# Side-chain changes in a minibinder against a BlaI/MecI/CopY family regulator

The target was a BlaI/MecI/CopY family transcriptional regulator.

Target sequence: MGADAQERGPKRANGVRESQLLDLLQRAGAALTPGEVTERLDGELTYSSVVTILTRMHTKGLLTRTARGRAYAYAPVTDDAGFAARRMRTVLESRPDREAVLARFADGLSGADADLLRQLLDPEQDSARPLGPGRESDRPSDG

Starting binder sequence: SNDDKEFKALIASLEMAIADAEENPDDEEAFEVLEEALFEVEEFVMEHDISDDFLEELEEVMDRAWTLLKAYKKRQEEKEEEEEQQ

Predicted structure:
């Protein structure tokens, strides 16, 4: 709060605003046009800023959109894993040092998660891996 | 550039539609033209990188158009409600 006394406005700093809009769209439970998003923000962002931000989010794969008359209605891709993945991508794309961020992210993964990610990125992921995330043997009750 | 020329034409069309709607606040045709012009600008924004030199002008014009359309649509809804309550 005190560290950044005020937001920089809606020019080109869009990472925080993308999270706000994603949250708003999820709470709405229906696709919204930029006008409807703008109204729900009650003056916090201008219409033009909302259009620009929604467009960027759609290009990133965070939203779907459908023509509705003379407007586009936007909705998030709604599944739990997809939602989490979109937030991770948003953070990654807000950074100019993507390679370093990815290296740190991978470095912090558990051994099981690292193995899973390696398999998913392998060209042979088509071999259908039914193994779930429950491969780890770290028991919470272990002292 | 071709994008600059298209941008200028779209902004000019939107500005004309705004002026017409401001002068004719109950004219359905004026607001249909305004809605179409705003939609064309919105599509342009979706497909192009706008130079910083034009960005503030674009934003201001889009925001004025939106305000007029919102007010008009509210008046239209109120008229329909009056007719239904008849």
């Amino acid at each position: 709060m005190g560290a950044d006394a005020q937001e920089r406005g809606p020019k080109r700093a869009n990472g925080v605003r993308e999270s706000q809009l994603l949250d708003l769209l999820q709470r709405a439970g229906a696709a919204l046009t930029p006008g409807e998003v703008t109204e729900r923000l009650d003056g916090e962002l201008t219409y033009s800023s909302v259009v620009t931000i929604l467009t960027r989010m759609h290009t990133k794969g965070l939203l779907t959109r459908t023509a509705r008359g003379r407007a586009y209605a936007y909705a998030p891709v709604t599944d739990d894993a997809g939602f989490a993945a979109r937030r991770m991508r948003t953070v990654l794309e807000s950074r100019p040092d993507r390679e370093a961020v990815l290296a740190r992210f991978a470095d912090g993964l558990s051994g099981a998660d690292a193995d899973l990610l390696r398999q998913l990125l392998d060209p042979e992921q088509d071999s259908a891996r039914p193994l779930g995330p429950g491969r780890e043997s770290d028991r919470p009750s272990d002292g | 550039s071709n994008d600059d020329k298209e941008f200028k034409a779209l902004i000019a069309s939107l500005e004309m539609a705004i002026a017409d709607a401001e002068e004719n606040p109950d004219d359905e045709e004026a607001f249909e033209v305004l809605e179409e012009a705003l939609f064309e600008v919105e599509e342009f924004v979706m497909e192009h990188d706008i130079s910083d030199d034009f960005l503030e002008e674009l934003e201001e014009v889009m925001d004025r158009a939106w305000t007029l359309l919102k007010a008009y649509k509210k008046r239209q809804e109120e008229k329909e409600e009056e007719e239904e309550q008849q």

None of these binders was made or tested, and all structures and binding effects are computed predictions.

## Target S48 and the surface around Y72

Trial 1 introduced E59K into helix 3 of the binder, and predicted binding moved in neither direction. Both the glutamate and the lysine packed against target S48. Reversing the charge may have mattered little because this neighbor is uncharged. The starting design remained the current lead.

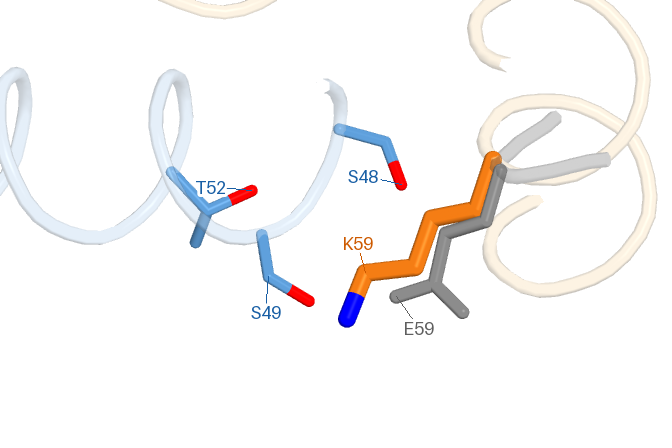
E59K beside target S48, S49 and T52, with the old side chain in gray, the new one in orange and target residues in blue. Only one of the repeated predictions is pictured each time, with dashes for its possible hydrogen bonds; the text counts only contacts that most of the models share.

With F39L in trial 2, the binder was predicted to hold the target about as firmly as before. F39, on helix 2, lay against target R70, A71 and Y72, whereas the smaller leucine reached only R70 and A71. Losing the Y72 contact had no evident cost in this background, and the change was not kept.

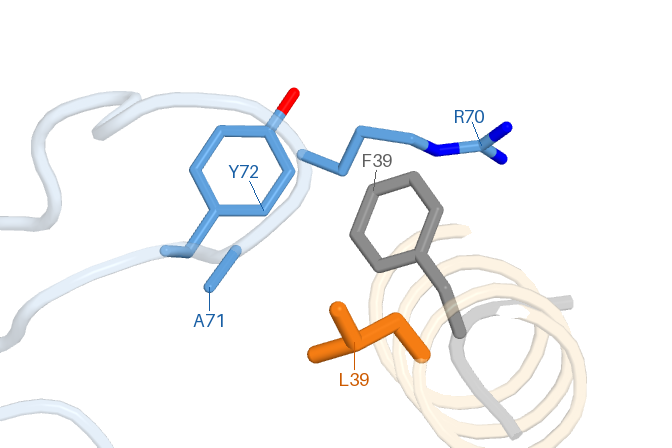
F39L with target R70, A71 and Y72.

In trial 3, E42R made predicted binding much weaker. E42, on binder helix 2, had hydrogen-bonded to target Y47 and packed on V51. Arginine kept both interactions, added packing on target A71 and formed a hydrogen bond to the backbone of R70, so the contacts alone did not explain the loss. A long, positive side chain may be a poor match for a surface that already carries R65 and R70. E42 was retained.

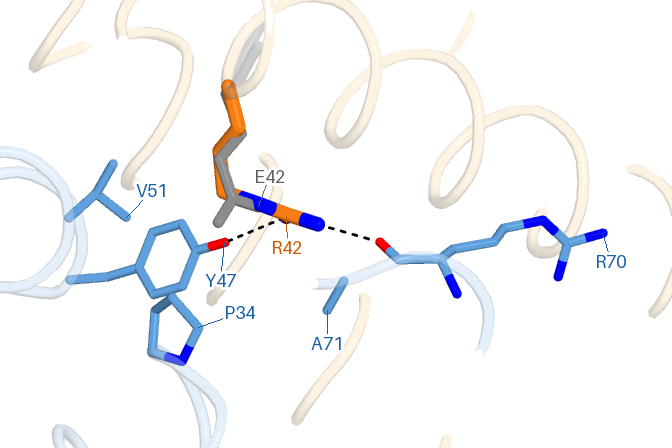
E42R among target P34, Y47, V51, R70 and A71.

M46A, in trial 4, pushed predicted binding upward. The methionine on helix 2 had rested against target T55, R65 and Y72, while alanine only grazed T55 and R65. Binder E43 meanwhile gained packing on target Y72. Removing a long, flexible side chain may have let the helix settle more comfortably against the target. This variant became the current lead.

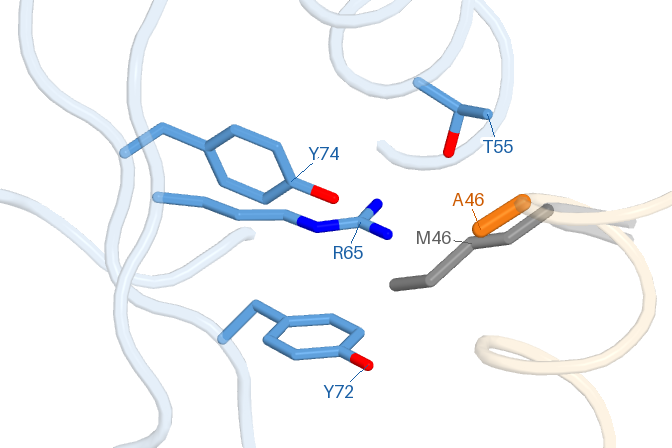
M46A facing target T55, R65, Y72 and Y74.

## The target's R70 loop and the helix from Y47 to T55

The prediction for E36F in trial 5 was a loss of binding. E36, on binder helix 2, packed against target R70 and formed a salt bridge with it. Phenylalanine preserved the packing but could not pair with the charge, and binder F39 also lost contact with target Y72. Either loss could have contributed, and the change was dropped.

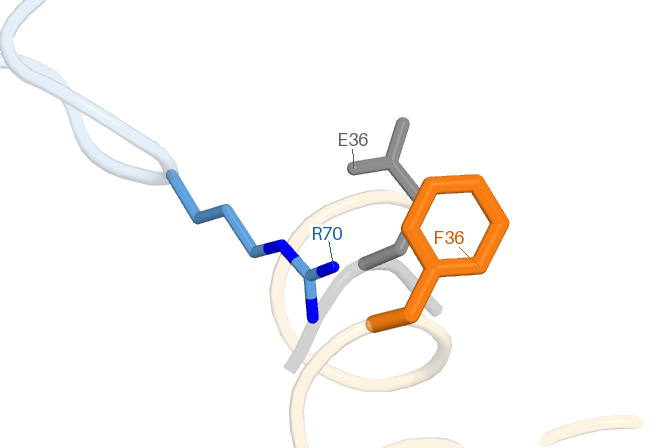
E36F next to target R70.

Trial 6 introduced E42K, and predicted binding went sharply downward. In the current lead, E42 packed on target V51. With lysine, no reliable bound arrangement emerged, so there were no new contacts to interpret. Together with E42R, the result suggested that this position tolerates a long, positive side chain poorly, although charge and size were not separated. The glutamate stayed.

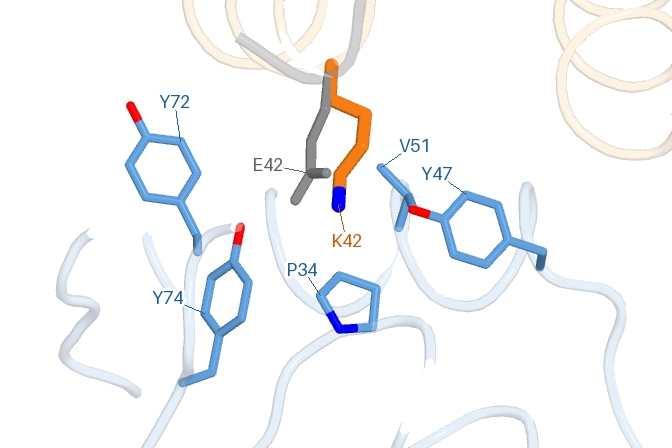
E42K laid onto the earlier design's pose, with target P34, Y47, V51, Y72 and Y74.

With E36Y and D63Y together in trial 7, the binder was predicted to hold the target far less firmly. E36 had supplied a salt bridge to target R70. D63, on helix 3, had hydrogen-bonded to the backbone of target Y47 and S48 and to the S48 side chain. A small carboxylate suits the exposed backbone amides at the start of a helix, and a bulky tyrosine would be unlikely to reproduce that fit. However, the variant could not be placed on the target with confidence, and the loss could not be divided between the changes. Neither was kept.

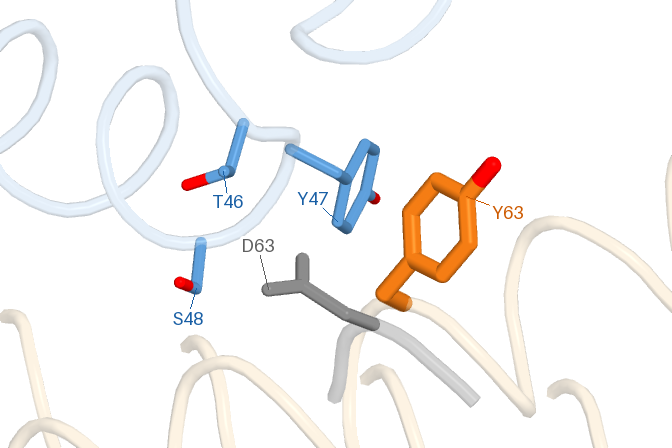
D63Y near target T46, Y47 and S48.

In trial 8, V45I made predicted binding stronger. The valine on helix 2 had scarcely reached target T55, and isoleucine, one carbon larger, packed against it. Nearby, binder E42 gained packing on target Y72 and a hydrogen bond to Y74, and binder E43 hydrogen-bonded to Y72. The extra carbon probably filled a small gap and helped seat this stretch of helix. The variant, carrying V45I and M46A, became the current lead.

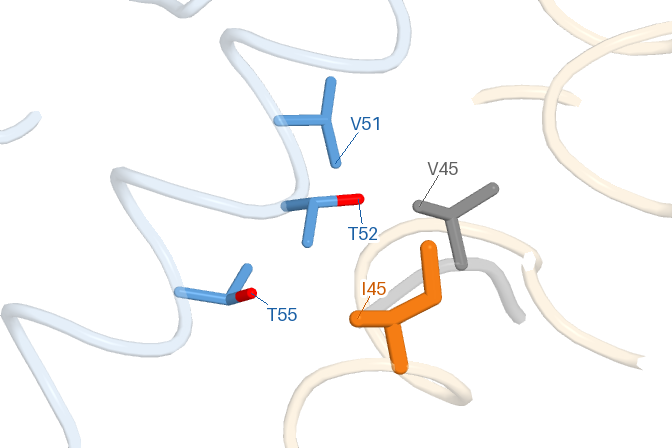
V45I with target V51, T52 and T55.

## Where binder helices 2 and 3 meet the target

F39L and E59M, combined in trial 9, left predicted binding about where it was. Leucine touched only R70 of the target trio R70, A71 and Y72. Methionine kept the packing on target S48 but lacked the hydrogen bond that E59 now made to T52. Elsewhere, binder E35 lost its packing and salt bridge with target R70, and binder E42 exchanged packing on target Y72 for a hydrogen bond to Y47. Binder I45 gained contact with target V51, and the backbone of binder A46 hydrogen-bonded to target R65. These gains and losses may have offset each other, and the current lead stood.

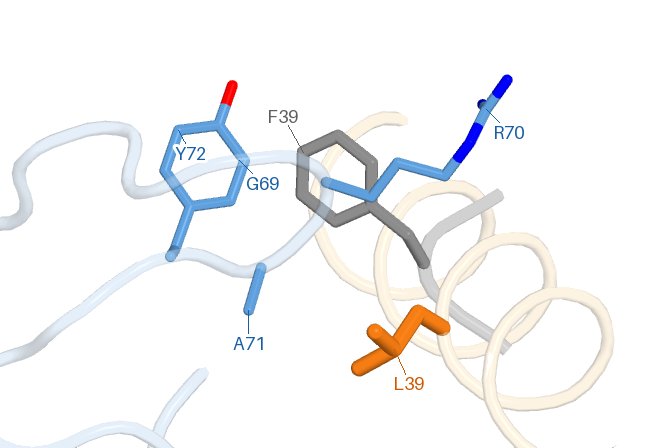
F39L with target G69, R70, A71 and Y72.

The prediction for A46Y with E59T in trial 10 was a loss of binding. A46 packed only on target T55 in the current lead, while tyrosine extended to H58 and R65 as well. Threonine at binder position 59 stayed against target S48 without the hydrogen bond to T52, and the salt bridge from binder E35 to target R70 disappeared. Crowding at position 46 would agree with the earlier advantage of alanine over methionine, but E59T could also have been responsible. Both changes were discarded.

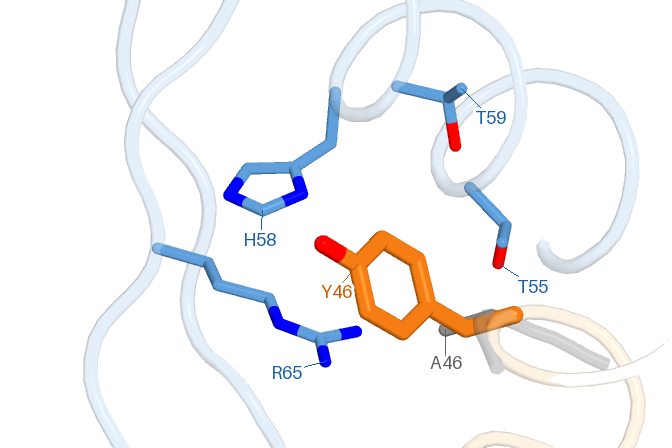
A46Y with target T55, H58, T59 and R65.

Trial 11 paired V41A with E59K, and predicted binding went upward. Neither valine nor alanine at position 41, on helix 2, had a persistent target contact. K59 gave up the glutamate's hydrogen bond to target T52, but packed on S48 and S49, hydrogen-bonded to S49 and made a backbone hydrogen bond to S48. These contacts offered one plausible explanation. However, E59K alone had been neutral in the starting design, and V41A might have acted through the binder's own packing, so neither change could be given the credit. Both entered the current lead.

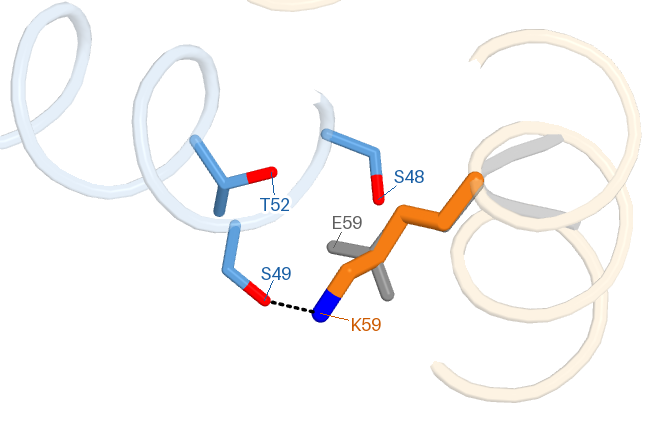
E59K with target S48, S49 and T52.

With M62S in trial 12, the binder was predicted to hold the target less firmly. M62 extended from helix 3 to pack on target Y47, S48 and V51. Serine made only marginal contact with Y47 and S48 and none with V51. The short, polar side chain probably left this largely nonpolar patch poorly covered, and methionine was retained.

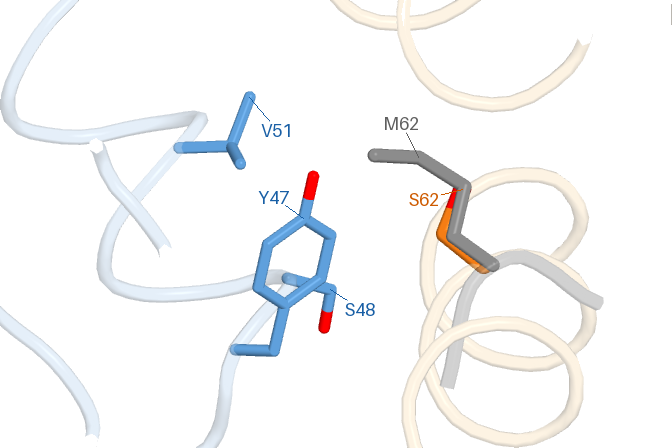
M62S facing target Y47, S48 and V51.

## The R70 loop and the margins of the interface

In trial 13, E35K with A37R made no appreciable difference to predicted binding. Both sites lie on binder helix 2. Lysine still packed on target R70 but could not form the glutamate's salt bridge, and position 37 had no lasting target contact as either alanine or arginine. The E35 salt bridge therefore appeared dispensable, at least in this combination. The pair was not adopted.

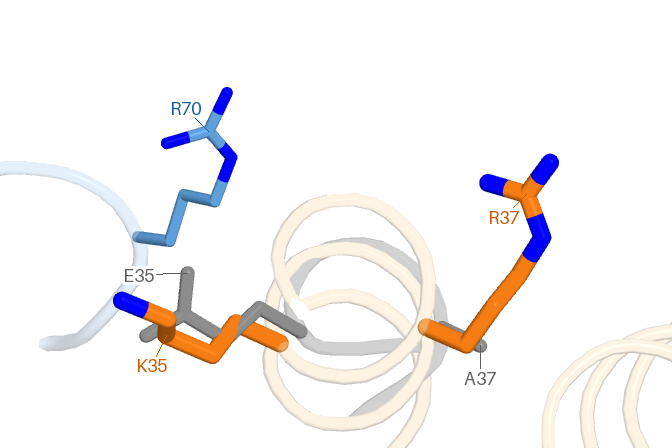
E35K and A37R, with target R70.

F39L, applied alone to the current lead in trial 14, pushed predicted binding far downward. As in trial 2, leucine kept target R70 and A71 but lost Y72. This time binder E42 and E43 also lost their packing on target Y72, and binder E35 lost its packing on R70. A new contact between binder W66 and target T38 did not make up for this. The aromatic ring may have become more important once the neighboring residues had settled around Y72, which would explain why earlier backgrounds tolerated leucine. F39 was retained.

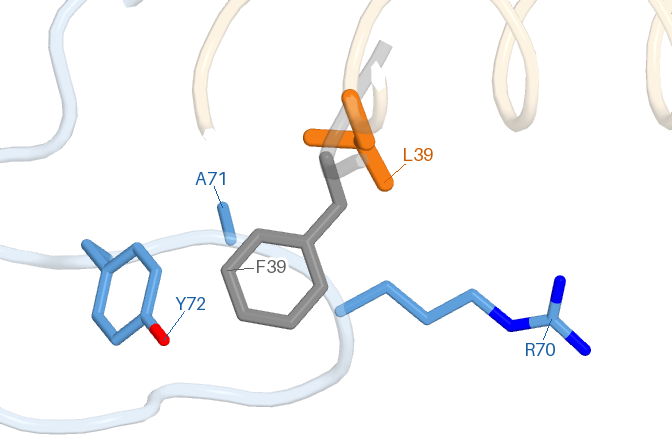
F39L beside target R70, A71 and Y72.

The prediction for K70D in trial 15 was essentially no change in binding. Binder K70, on helix 3, had only brushed target E39. Aspartate placed a negative charge near that glutamate, and binder I45 lost its packing on target T55. Any repulsion was apparently small, perhaps because water screens charges at the edge of the interface. The current lead kept its lysine.

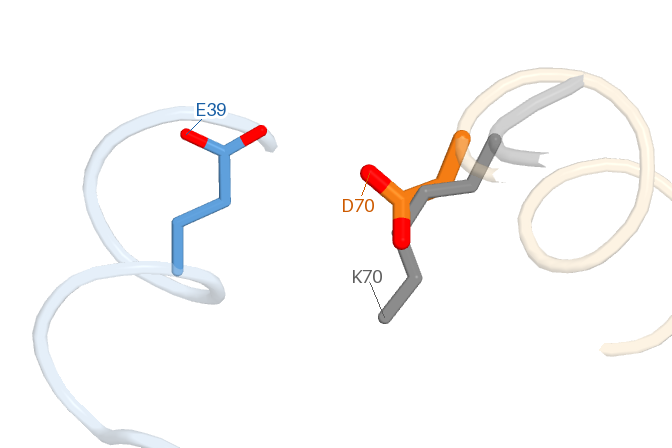
K70D near target E39.

Trial 16 introduced E32R on binder helix 2, and predicted binding showed no clear movement. Both side chains packed on target R70, although arginine brought a like charge close to it. E32 had formed no salt bridge there, so the change may have had little to disrupt. It was not carried forward.

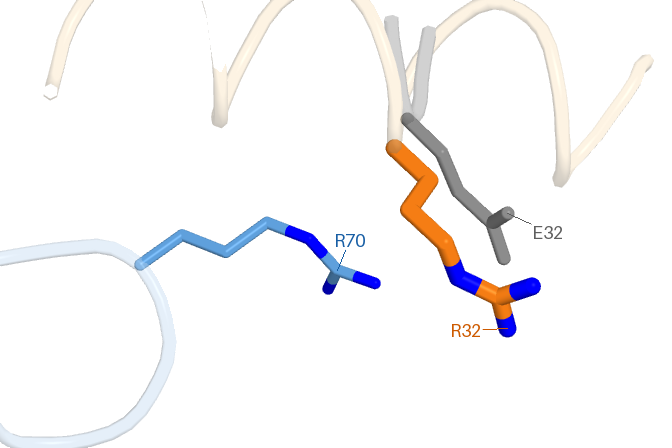
E32R next to target R70.

With E35D in trial 17, the binder was predicted to hold the target about as firmly. The shorter aspartate still packed on target R70 but lost the salt bridge. Binder I45 also lost its packing on target T55, as did binder M62 on target Y47, and the contacts did not reveal why these losses were tolerated. As in trial 13, the charge pair at position 35 seemed optional. The current lead was unchanged.

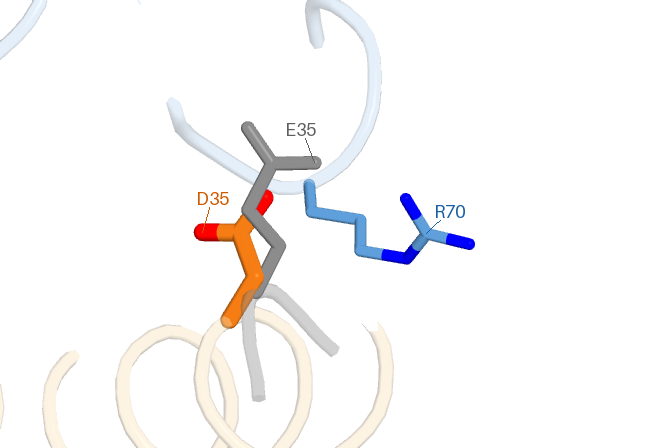
E35D next to target R70.

In trial 18, H48N made predicted binding no different. Binder position 48 lies in the loop between helices 2 and 3, and neither histidine nor asparagine maintained contact with the target. A neutral result was consistent with that location, and the change was not kept.

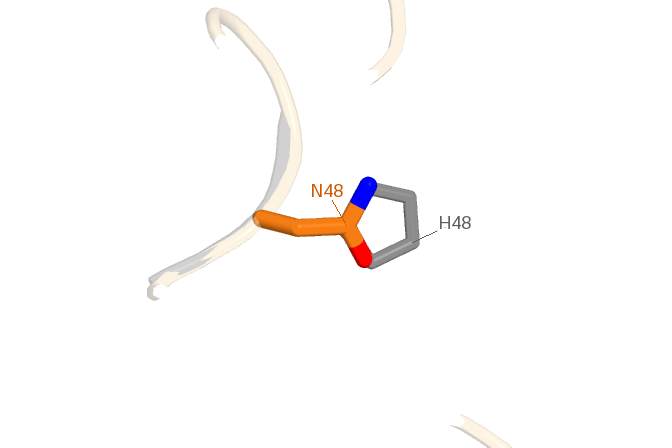
H48N, with no target residue close enough to be drawn.

F39W, in trial 19, left predicted binding at about the same level. Tryptophan preserved the phenylalanine's contacts with target R70, A71 and Y72 and also reached A67. In contrast to leucine in the same background, this suggested that an aromatic ring suited the site, although the larger ring brought no further benefit. F39 stayed.

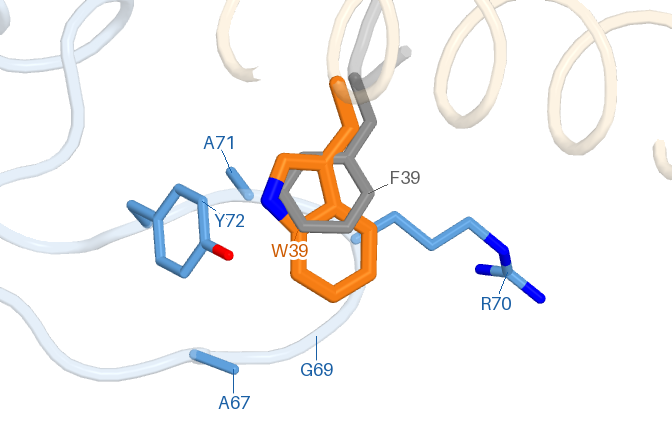
F39W with target A67, G69, R70, A71 and Y72.

## The resulting design and the target's preferences

The best design overall came from trial 11 and carried V41A, V45I, M46A and E59K. Its predicted binding was far stronger than that of the starting design, and its interface was modelled with confidence.

Final binder sequence: SNDDKEFKALIASLEMAIADAEENPDDEEAFEVLEEALFEAEEFIAEHDISDDFLEELKEVMDRAWTLLKAYKKRQEEKEEEEEQQ

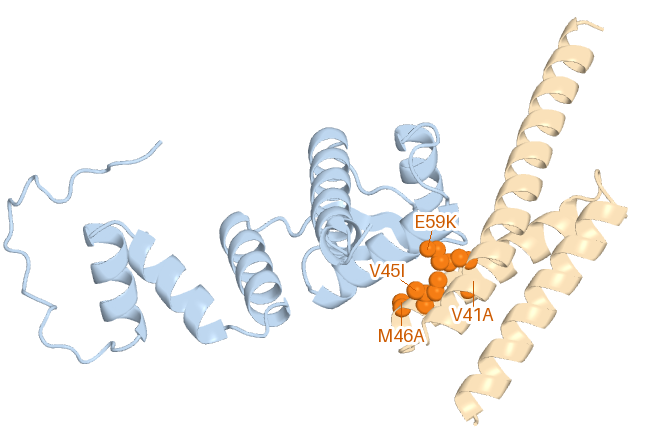
The final complex, with the target in pale blue, the binder in pale orange and the side chains that differ from the start as orange spheres.

On binder helix 2, the predictions favored an aromatic residue at position 39 against target R70, A71 and Y72, with glutamate at 42 near target V51, Y72 and Y74. They also favored isoleucine over valine at 45, against target T55, and a small residue at 46. Glutamate at 36, paired with target R70, was preferred to phenylalanine. Binder L38 on target Y47 and E43 on target Y72 were also part of the interface but were never varied.

On helix 3, the predictions favored a long, nonpolar side chain at position 62 over target Y47, S48 and V51. They supported keeping D63 for its hydrogen bonds to target Y47 and S48, although it was never changed alone. K59, beside target S48 and S49, was favorable in combination with A41. W66 packed on target G35 and Y47 and was not varied. Binder positions 32, 35, 37, 48 and 70 accepted the changes tried without a predicted gain.

The predictions argued most strongly against arginine or lysine at binder position 42, leucine at 39 in the improved interface, and paired tyrosines at 36 and 63. They also disfavored serine at 62 and, less certainly, bulky side chains at 46.